Interviewer: The target is a tetratricopeptide repeat protein from Chthonomonas, or possibly one domain of it: MDDPSLKPLAQKYAQAEAALKAHPNDANAKKAYVNAAYNYAHTIEYVSDKLEPVIKYRAALLLYRKALAVDPNNAPCEREKDQIEAIYRTMPGGVPQE

The starting antibody Fv, numbered sequentially along each chain, is: VH: QVQLQQSGAELVKPGASVKISCKASGVTNLFFIINWVKQRPGKGLEWIGQIFLLNDRTNYNGKFKGKATLTADKSSSTAYMQLSSLSSEDSAVYFCARRDIFPKKPGQHYWGQGTSVTVSS VL: DIQMTQTTSSLSASLGDRVTISCRASQDILLGVNWYQQKPDGTVKLLIYYTNRLDSGVPSRFSGSGSGTDYSLTISNLEQEDIATYFCQQNYGDPYTFGGGTKLEIK

Computed backbone of the complex, before any changes:
Amino acid sequence: MDDPSLKPLAQKYAQAEAALKAHPNDANAKKAYVNAAYNYAHTIEYVSDKLEPVIKYRAALLLYRKALAVDPNNAPCEREKDQIEAIYRTMPGGVPQE
Amino acid sequence: QVQLQQSGAELVKPGASVKISCKASGVTNLFFIINWVKQRPGKGLEWIGQIFLLNDRTNYNGKFKGKATLTADKSSSTAYMQLSSLSSEDSAVYFCARRDIFPKKPGQHYWGQGTSVTVSS
Amino acid sequence: DIQMTQTTSSLSASLGDRVTISCRASQDILLGVNWYQQKPDGTVKLLIYYTNRLDSGVPSRFSGSGSGTDYSLTISNLEQEDIATYFCQQNYGDPYTFGGGTKLEIK
Repeated sequence: MDDPSLKPLAQKYAQAEAALKAHPNDANAKKAYVNAAYNYAHTIEYVSDKLEPVIKYRAALLLYRKALAVDPNNAPCEREKDQIEAIYRTMPGGVPQE
Repeated sequence: QVQLQQSGAELVKPGASVKISCKASGVTNLFFIINWVKQRPGKGLEWIGQIFLLNDRTNYNGKFKGKATLTADKSSSTAYMQLSSLSSEDSAVYFCARRDIFPKKPGQHYWGQGTSVTVSS
Repeated sequence: DIQMTQTTSSLSASLGDRVTISCRASQDILLGVNWYQQKPDGTVKLLIYYTNRLDSGVPSRFSGSGSGTDYSLTISNLEQEDIATYFCQQNYGDPYTFGGGTKLEIK
């Protein structure tokens, strides 16, 4: 992302992603990944002011989806995903797929 | 400028229901969430739940499930909270608070003026 | 539920003072805290979100800090209009929860 205030979160996310790839069945690696993805997505969504809304909300949506692929029952991620997707459904381009 | 206007004070009897409104003005879209908060004298603040105006999706504090029902009227940009089976513990000031989704500027969070509910025997 | 504790329920200070209000979470929270001001007439507004981000129009004499379980709000150069009750809040865990409030009075 082009927002320097996000750099520590992007680094923590990358570290958690690498740890999960190395140990894909480890419960602690899964939890750390989900937490890192959630915190990074949430900060993009609610704190970053350097990115255009369409760009930042697509980035946040993709991170929430990645967290849900690891923990499908994560209520905060699911709620945020649903909200963002509902907004994109009102737009001509629809919901980003990835 | 965005503002939230809540309905007026309510004096009600035990066992009754009350419906409080929260009207958003200055609204250009429905991309916002209305949170509801309870404040009893001397007891601080309790989050009741929230409703997303775009799709009516709700999320409740489990303590208030069965007590509070959140709804919205999209055409008037108004959120509602109904409180049922009122008792003295429901006497409080109730606030609505708006949080925008998809804003250009983060951190925008607006509160209504509060609605006093008094349950008298 | 995540309990938010403000151990100081009331605080007296003089105009121009620097005051610090503490807030502790019962577990680590990821999203930090919000701080709200409630004036004596009952009106509430957001001061700080995400621990240390000032909301639009909030004077720079307000600041926030903290991490993990320990958070604080600092008011420098205290003014008469700062008479209020201050609440911390977390919105990481479900349900969202508030601290019990710290009432600030001016001597």

Designer: Every structure and every verdict on binding here is a prediction from modeling, with nothing measured.

Interviewer: The first candidate is VH F52S + VH R99Y + VL Y50W. On the target, VH Phe52 rests on Gln83 and Ile87, VH Arg99 hydrogen-bonds to Tyr46, and VL Tyr50 hydrogen-bonds to His42 while covering Thr43 and Val47. What happens?

Designer: The calculation strongly disfavors it and finds no reliable binding arrangement. Serine may leave a gap where the ring was, or the new aromatics may not fit.

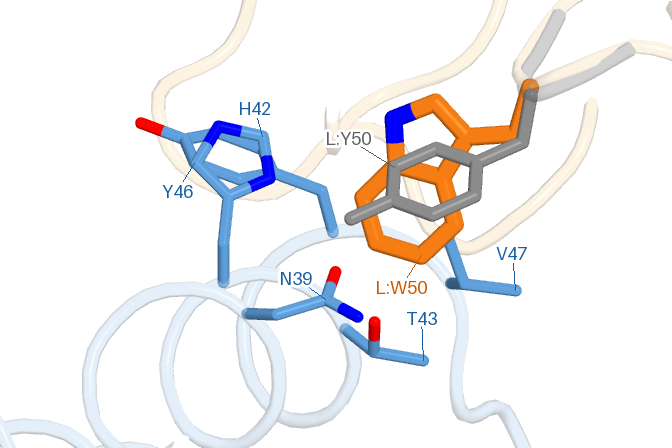
VL Y50W is overlaid on the earlier pose near the target's His42, Thr43 and Val47, with the old side chain gray, the new orange and target residues blue. Each close-up shows one of several predicted models, with close polar atoms joined by dashes; only those that persist from model to model count as bonds in the text.

Interviewer: What about VH Q50E + VH I101W? Gln50 grazes the target's Arg79 and Gln83, and Ile101 lies against its Gln83 and Ile87.

Designer: The prediction is about level, so the starting design stays. VH Glu50 remains peripheral. VH Trp101 additionally reaches the target's Tyr57 and Ile84, but contacts with its Pro53, Val47 and Asn35 disappear elsewhere, perhaps canceling the gain.

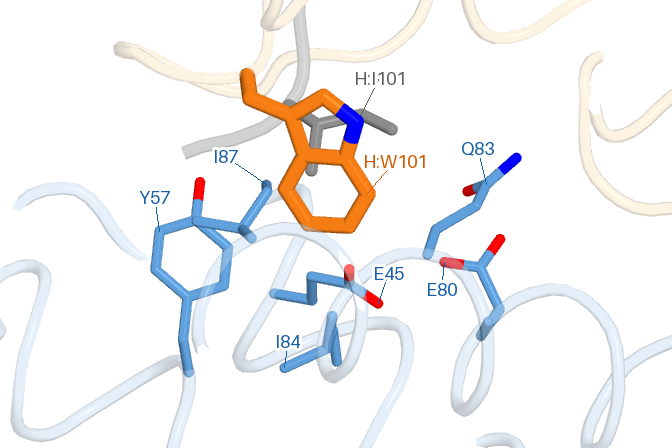
VH I101W is shown with the target's Tyr57, Gln83, Ile84 and Ile87.

Interviewer: And VH L54D + VH P103S? Leu54 sits on the target's Ala86, Ile87 and Thr90, while Pro103 only brushes its Tyr57.

Designer: This pair is heavily disfavored, with no dependable pose. Burying a carboxylate on that largely nonpolar patch is probably costly, though the serine could contribute.

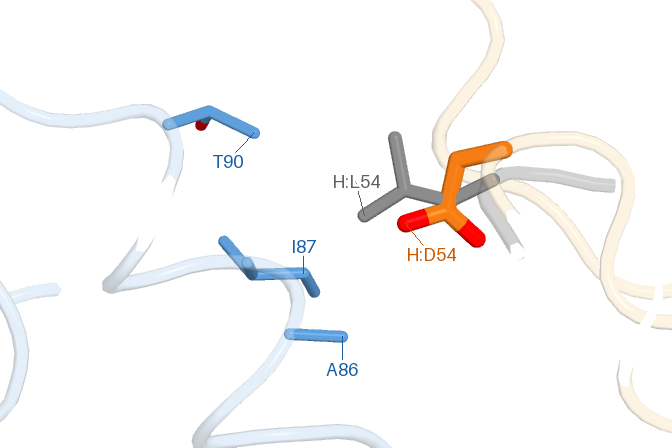
VH L54D is overlaid on the earlier pose beside the target's Ala86, Ile87 and Thr90.

Interviewer: Take VH R99Q + VH P103T, replacing the arginine bonded to the target's Tyr46 and the proline near its Tyr57.

Designer: The calculation favors it, and it becomes the running best. VH Gln99 hardly meets Tyr46, but VH Thr103 forms a backbone hydrogen bond with the target's Lys56, and VH Lys104 gains a salt bridge to its Glu52. Removing proline may let CDR-H3 settle better, although either substitution could be responsible.

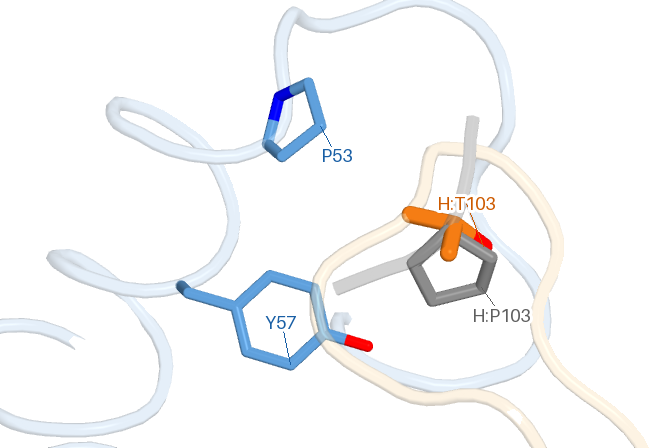
VH P103T is shown near the target's Pro53 and Tyr57.

Interviewer: How does VL L31N + VL D94L + VL Y96F fare? Leu31 lies on the target's Tyr38 and His42, Asp94 pairs with its Arg79, and Tyr96 has no consistent contact.

Designer: It is strongly disfavored, and the antibody docks differently. VL Asn31 has no stable partner, while VL Leu94 and Phe96 land on the target's Thr90. Losing both packing and a charge pair may unseat the light chain.

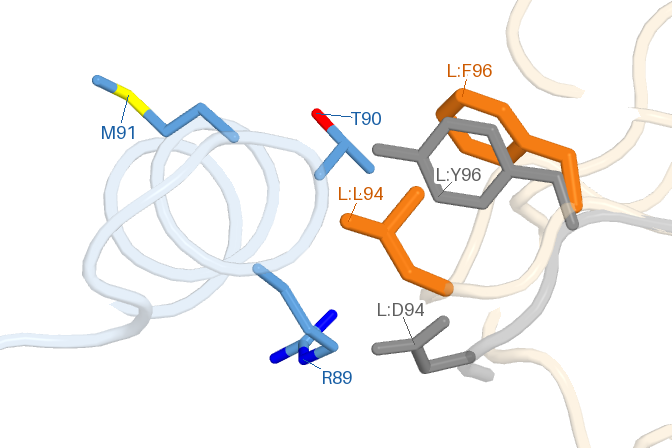
VL D94L + VL Y96F is shown by the target's Arg89, Thr90 and Met91, with the old binder overlaid on the new pose.

Interviewer: Suppose the pair is VH I33L + VL D94L. VH Ile33 skims the target's Gln83, and VL Asp94 has that salt bridge to its Arg79.

Designer: That falls far behind in the calculation, without a trustworthy pose. Leucine cannot pair with arginine, which makes the shared VL substitution a suspect, but it never appears alone.

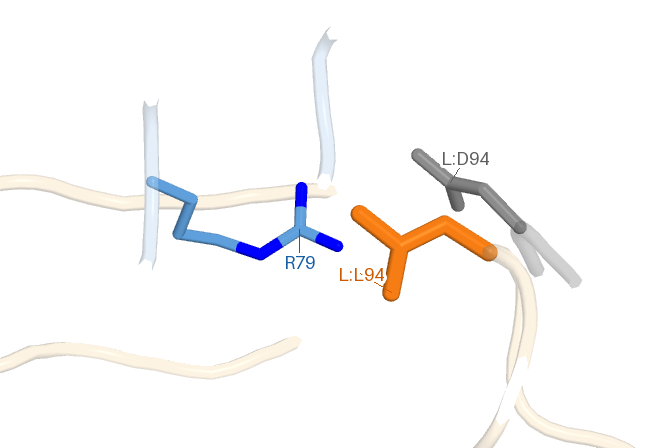
VL D94L is overlaid on the earlier pose beside the target's Arg79.

Interviewer: What comes of VH I101L + VH P106G? Both old residues now touch the target's Tyr46, and Ile101 also meets its Ile87.

Designer: This one is favored and takes over as the running best. VH Leu101 keeps those contacts and adds the target's Gln83, while VH Gly106 makes only a faint contact with Tyr46. Leucine's branching may fit better, or glycine may relax the loop.

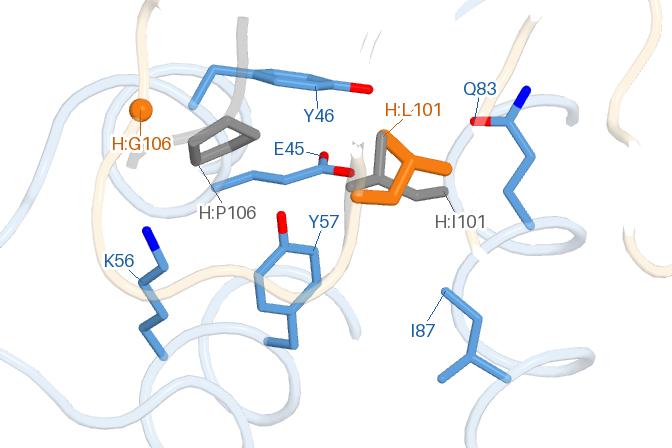
VH I101L + VH P106G is shown with the target's Tyr46, Gln83 and Ile87.

Interviewer: Consider VL L30M + VL D94Y + VL Y96F. Leu30 leans on the target's Asn35 and Asn39, Asp94 pairs with its Arg79, and Tyr96 grazes that arginine.

Designer: The calculation disfavors it by a wide margin. VL Met30 keeps only Asn39, VL Tyr94 scarcely reaches Arg79, and VL Phe96 has no lasting contact. VL Leu31 also leaves the target's Tyr38 and His42, suggesting a broadly loosened light chain.

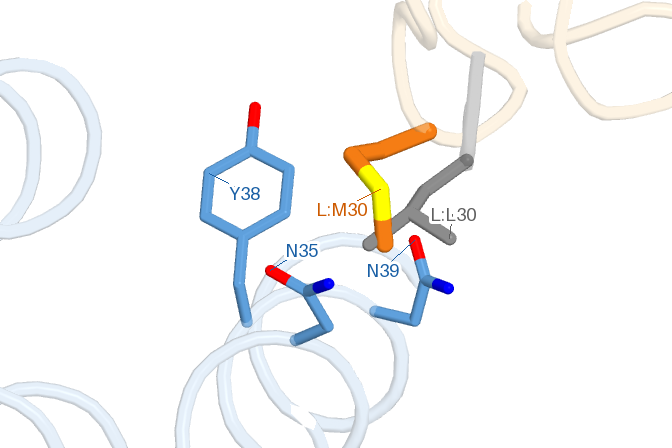
VL L30M is shown beside the target's Asn35, Tyr38 and Asn39.

Interviewer: And VL L30T + VL L31Q? On the target, Leu30 covers Asn35 and Asn39, and Leu31 covers Tyr38 and His42.

Designer: It is neither favored nor disfavored, so the running best stands. VL Thr30 hydrogen-bonds to Asn39 and VL Gln31 to His42, each also packing against its partner. Those bonds plausibly make up for the lost nonpolar contact.

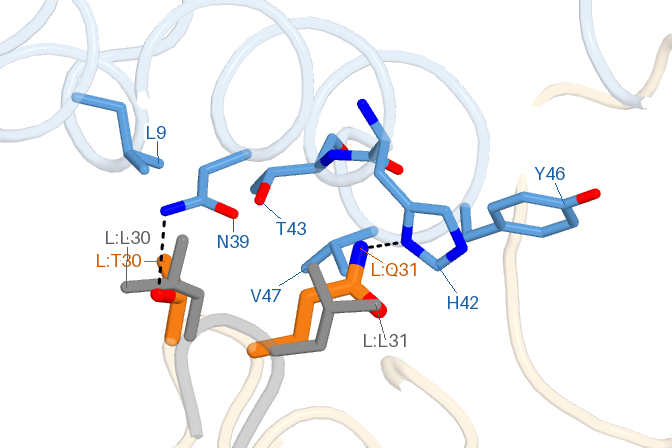
VL L30T + VL L31Q is shown near the target's Asn39 and His42, with the old binder overlaid on the new pose.

Interviewer: What of VH F102Y + VL R53L? VH Phe102 nestles among the target's Pro53, Val54, Tyr57, Ile87, Tyr88 and Met91, with a backbone hydrogen bond to Tyr57. VL Arg53 lies on the target's Val47.

Designer: It is sharply disfavored, and no convincing pose emerges. That hydrophobic pocket may have neither room nor a partner for a hydroxyl, though the VL substitution cannot be cleared.

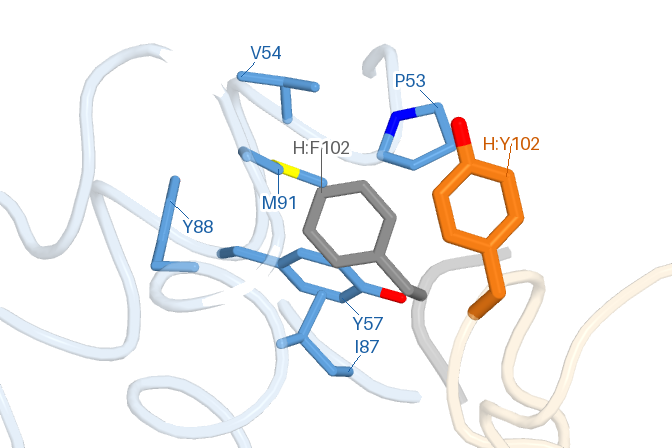
VH F102Y is shown among the target's Pro53, Val54, Tyr57, Ile87, Tyr88 and Met91.

Interviewer: Now take VH K104S + VH G107K + VL R53N. On the target, VH Lys104 runs along Asp49, Leu51 and Pro53, pairs with Glu52 and makes a backbone bond with Lys56. VH Gly107 brushes Tyr46, and VL Arg53 rests on Val47.

Designer: The calculation favors these, and they carry forward into the running best. VH Ser104 keeps just Pro53, and VL Asn53 hardly reaches Val47. However, VH Lys107 bonds backbone to backbone with Tyr46, and VH Lys105 picks up a backbone bond with Lys56. A better-seated loop may outweigh the lost salt bridges, which include VH Arg57's to the target's Glu78.

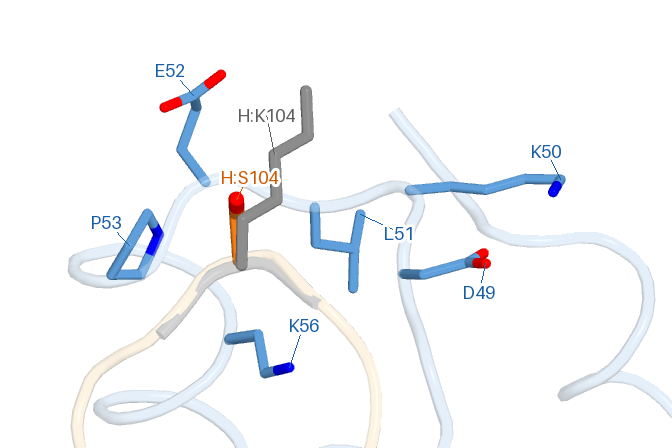
VH K104S is shown along the target's Asp49, Leu51, Glu52, Pro53 and Lys56.

Interviewer: How about VH F102L + VL L31G? VH Phe102 fills its pocket, and VL Leu31 now touches the target's Asn39 and His42.

Designer: The pair is strongly disfavored. VH Leu102 retains the backbone bond but packs against only the target's Tyr57 and Ile87, and VL Gly31 has no regular contact. Leucine probably underfills a pocket suited to a flat ring.

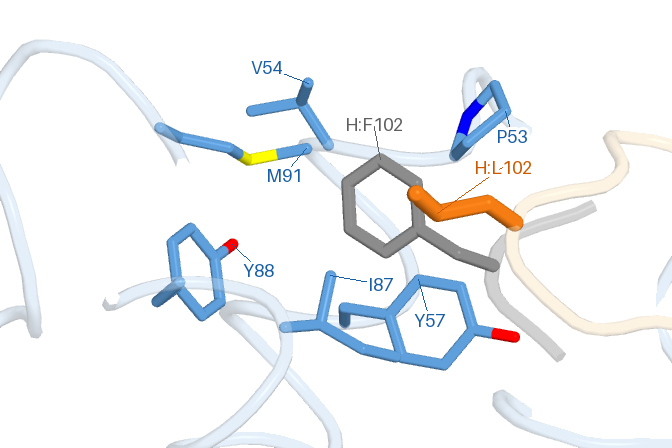
VH F102L is shown with the target's Pro53, Val54, Tyr57, Ile87, Tyr88 and Met91.

Interviewer: And VL L31G + VL Y50F? Leu31 is on the target's Asn39 and His42, while Tyr50 lies against its His42 and Tyr46 and hydrogen-bonds to the histidine.

Designer: It is disfavored, though less severely. VL Gly31 again lacks a partner, and VL Phe50 sits on the target's His42 and Val47 without the hydrogen bond. Both substitutions weaken contact with His42, a likely cause.

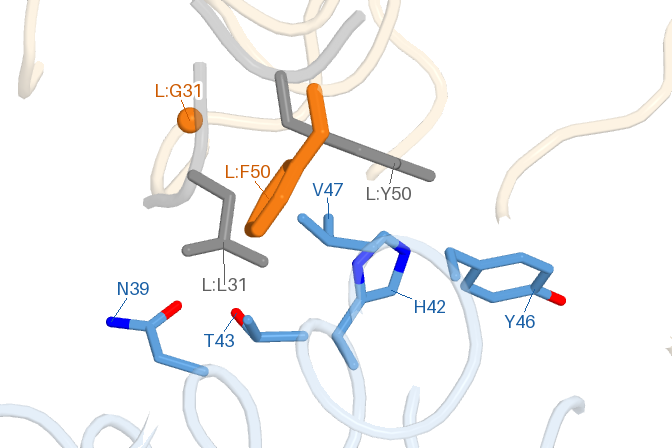
VL L31G + VL Y50F is shown around the target's Asn39, His42, Tyr46 and Val47.

Interviewer: What happens with VH L54Y + VL Y49F? VH Leu54 covers the target's Ala86, Ile87 and Thr90, and framework residue VL Tyr49 touches its Val47.

Designer: The calculation comes out heavily against it. VL Phe49 still meets Val47, but VH Tyr54 retains only Ala86. That points tentatively to a rigid ring fitting this helix less well than leucine.

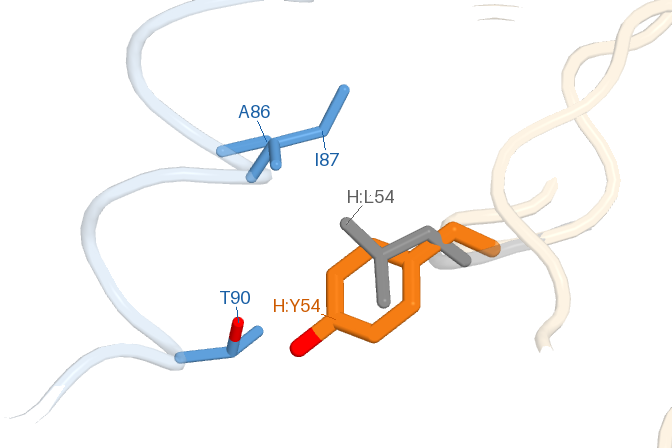
VH L54Y is shown beside the target's Ala86, Ile87 and Thr90.

Interviewer: Consider VH S104N + VL Y92F. VH Ser104 touches the target's Pro53, and VL Tyr92 lies on its Tyr38 and Pro76.

Designer: This is strongly disfavored too. VH Asn104 adds the target's Asp49, and salt bridges to its Glu78 and Arg79 return. Meanwhile VL Phe92 loses Pro76, VH Gln99 loses the target's Tyr46, and VH Lys105 loses its backbone bond. Such mixed changes do not explain so large a drop.

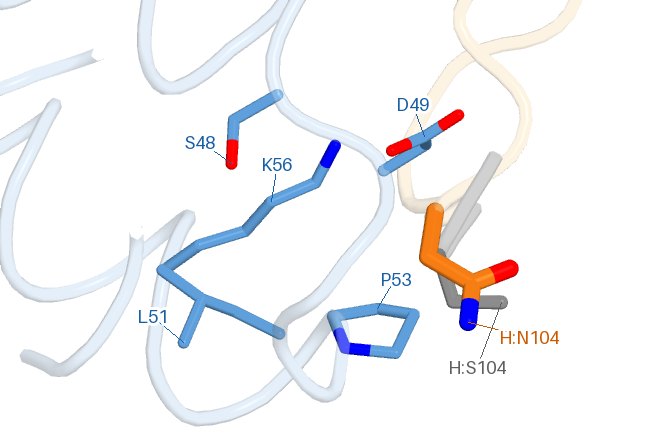
VH S104N is shown near the target's Asp49, Pro53 and Lys56.

Interviewer: What about VH F31M + VH F52I + VL Y49R? On the target, VH Phe31 covers Ile87 and Met91, VH Phe52 covers Gln83 and Ile87, and VL Tyr49 meets Val47.

Designer: It is disfavored by a large margin. VH Met31 keeps only Met91, VH Ile52 just skims Gln83, and VL Arg49 hydrogen-bonds to the backbone of the target's Tyr46. VH Leu54 also slips off the target's Ala86 and Ile87, so uncovering Ile87 is a plausible cost.

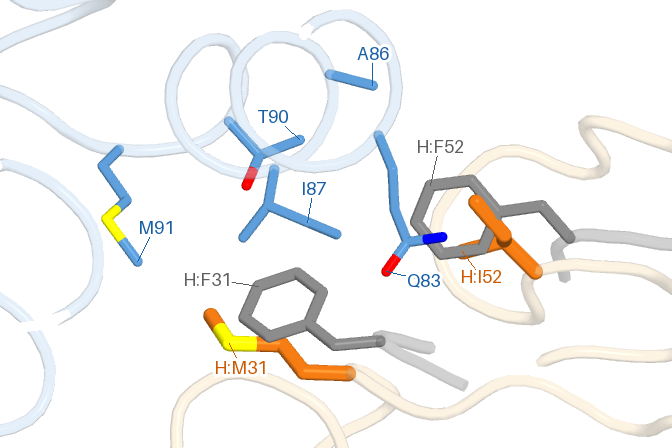
VH F31M + VH F52I is shown with the target's Gln83, Ile87 and Met91.

Interviewer: And VH F31Q + VL Y50P? These replace the ring on the target's Ile87 and Met91, and the tyrosine on its His42 and Tyr46.

Designer: The calculation disfavors it. VH Gln31 holds Ile87 but loses Met91, and VL Pro50 touches the target's His42 and Val47 without a hydrogen bond. New contacts to Tyr46 from VH Lys107 and VL Tyr49 apparently fail to offset these losses and others along CDR-H3.

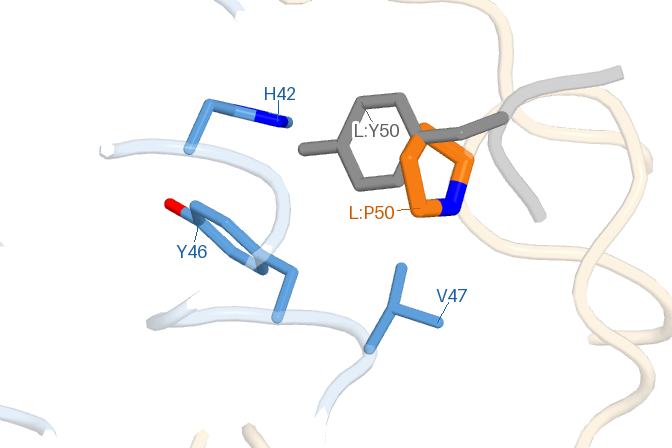
VL Y50P is shown beside the target's His42, Tyr46 and Val47.

Interviewer: Which design comes out best overall?

Designer: The one carrying VH R99Q + VH I101L + VH P103T + VH K104S + VH P106G + VH G107K + VL R53N. The calculation strongly favors it over the start and is confident of its interface. Its sequence is: VH: QVQLQQSGAELVKPGASVKISCKASGVTNLFFIINWVKQRPGKGLEWIGQIFLLNDRTNYNGKFKGKATLTADKSSSTAYMQLSSLSSEDSAVYFCARQDLFTSKGKQHYWGQGTSVTVSS VL: DIQMTQTTSSLSASLGDRVTISCRASQDILLGVNWYQQKPDGTVKLLIYYTNNLDSGVPSRFSGSGSGTDYSLTISNLEQEDIATYFCQQNYGDPYTFGGGTKLEIK

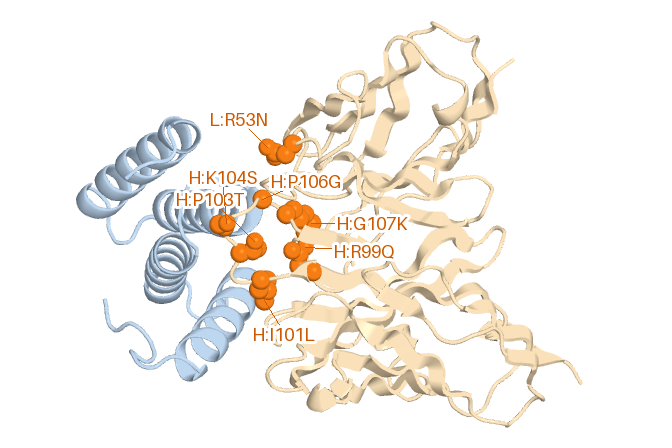
The whole final complex shows the target in pale blue and the binder in pale orange, with side chains that differ from the start as orange spheres.

Interviewer: What does this target want from a binder?

Designer: The predictions favor close hydrophobic cover around the target's Ile87: phenylalanine at VH 102 in the pocket lined by Pro53, Tyr57 and Met91, phenylalanines at VH 31 and 52, and leucines at VH 54 and 101. They also favor a CDR-H3 without prolines at 103 and 106, making backbone bonds with the target's Tyr46, Lys56 and Tyr57.

On the light chain, they favor VL Tyr50 bonded to the target's His42, and VL Tyr92 on its Tyr38 and Pro76. VL 30 and 31 can be leucines, or a threonine and glutamine that hydrogen-bond to the target.

Candidates fare poorly in the calculation when they replace those aromatics, put aspartate or tyrosine at VH 54, or put glycine or asparagine at VL 31. The same holds for leucine or tyrosine in place of VL Asp94, although its salt bridge is absent from the final model. Substitutions always come in groups here, so each preference remains an inference.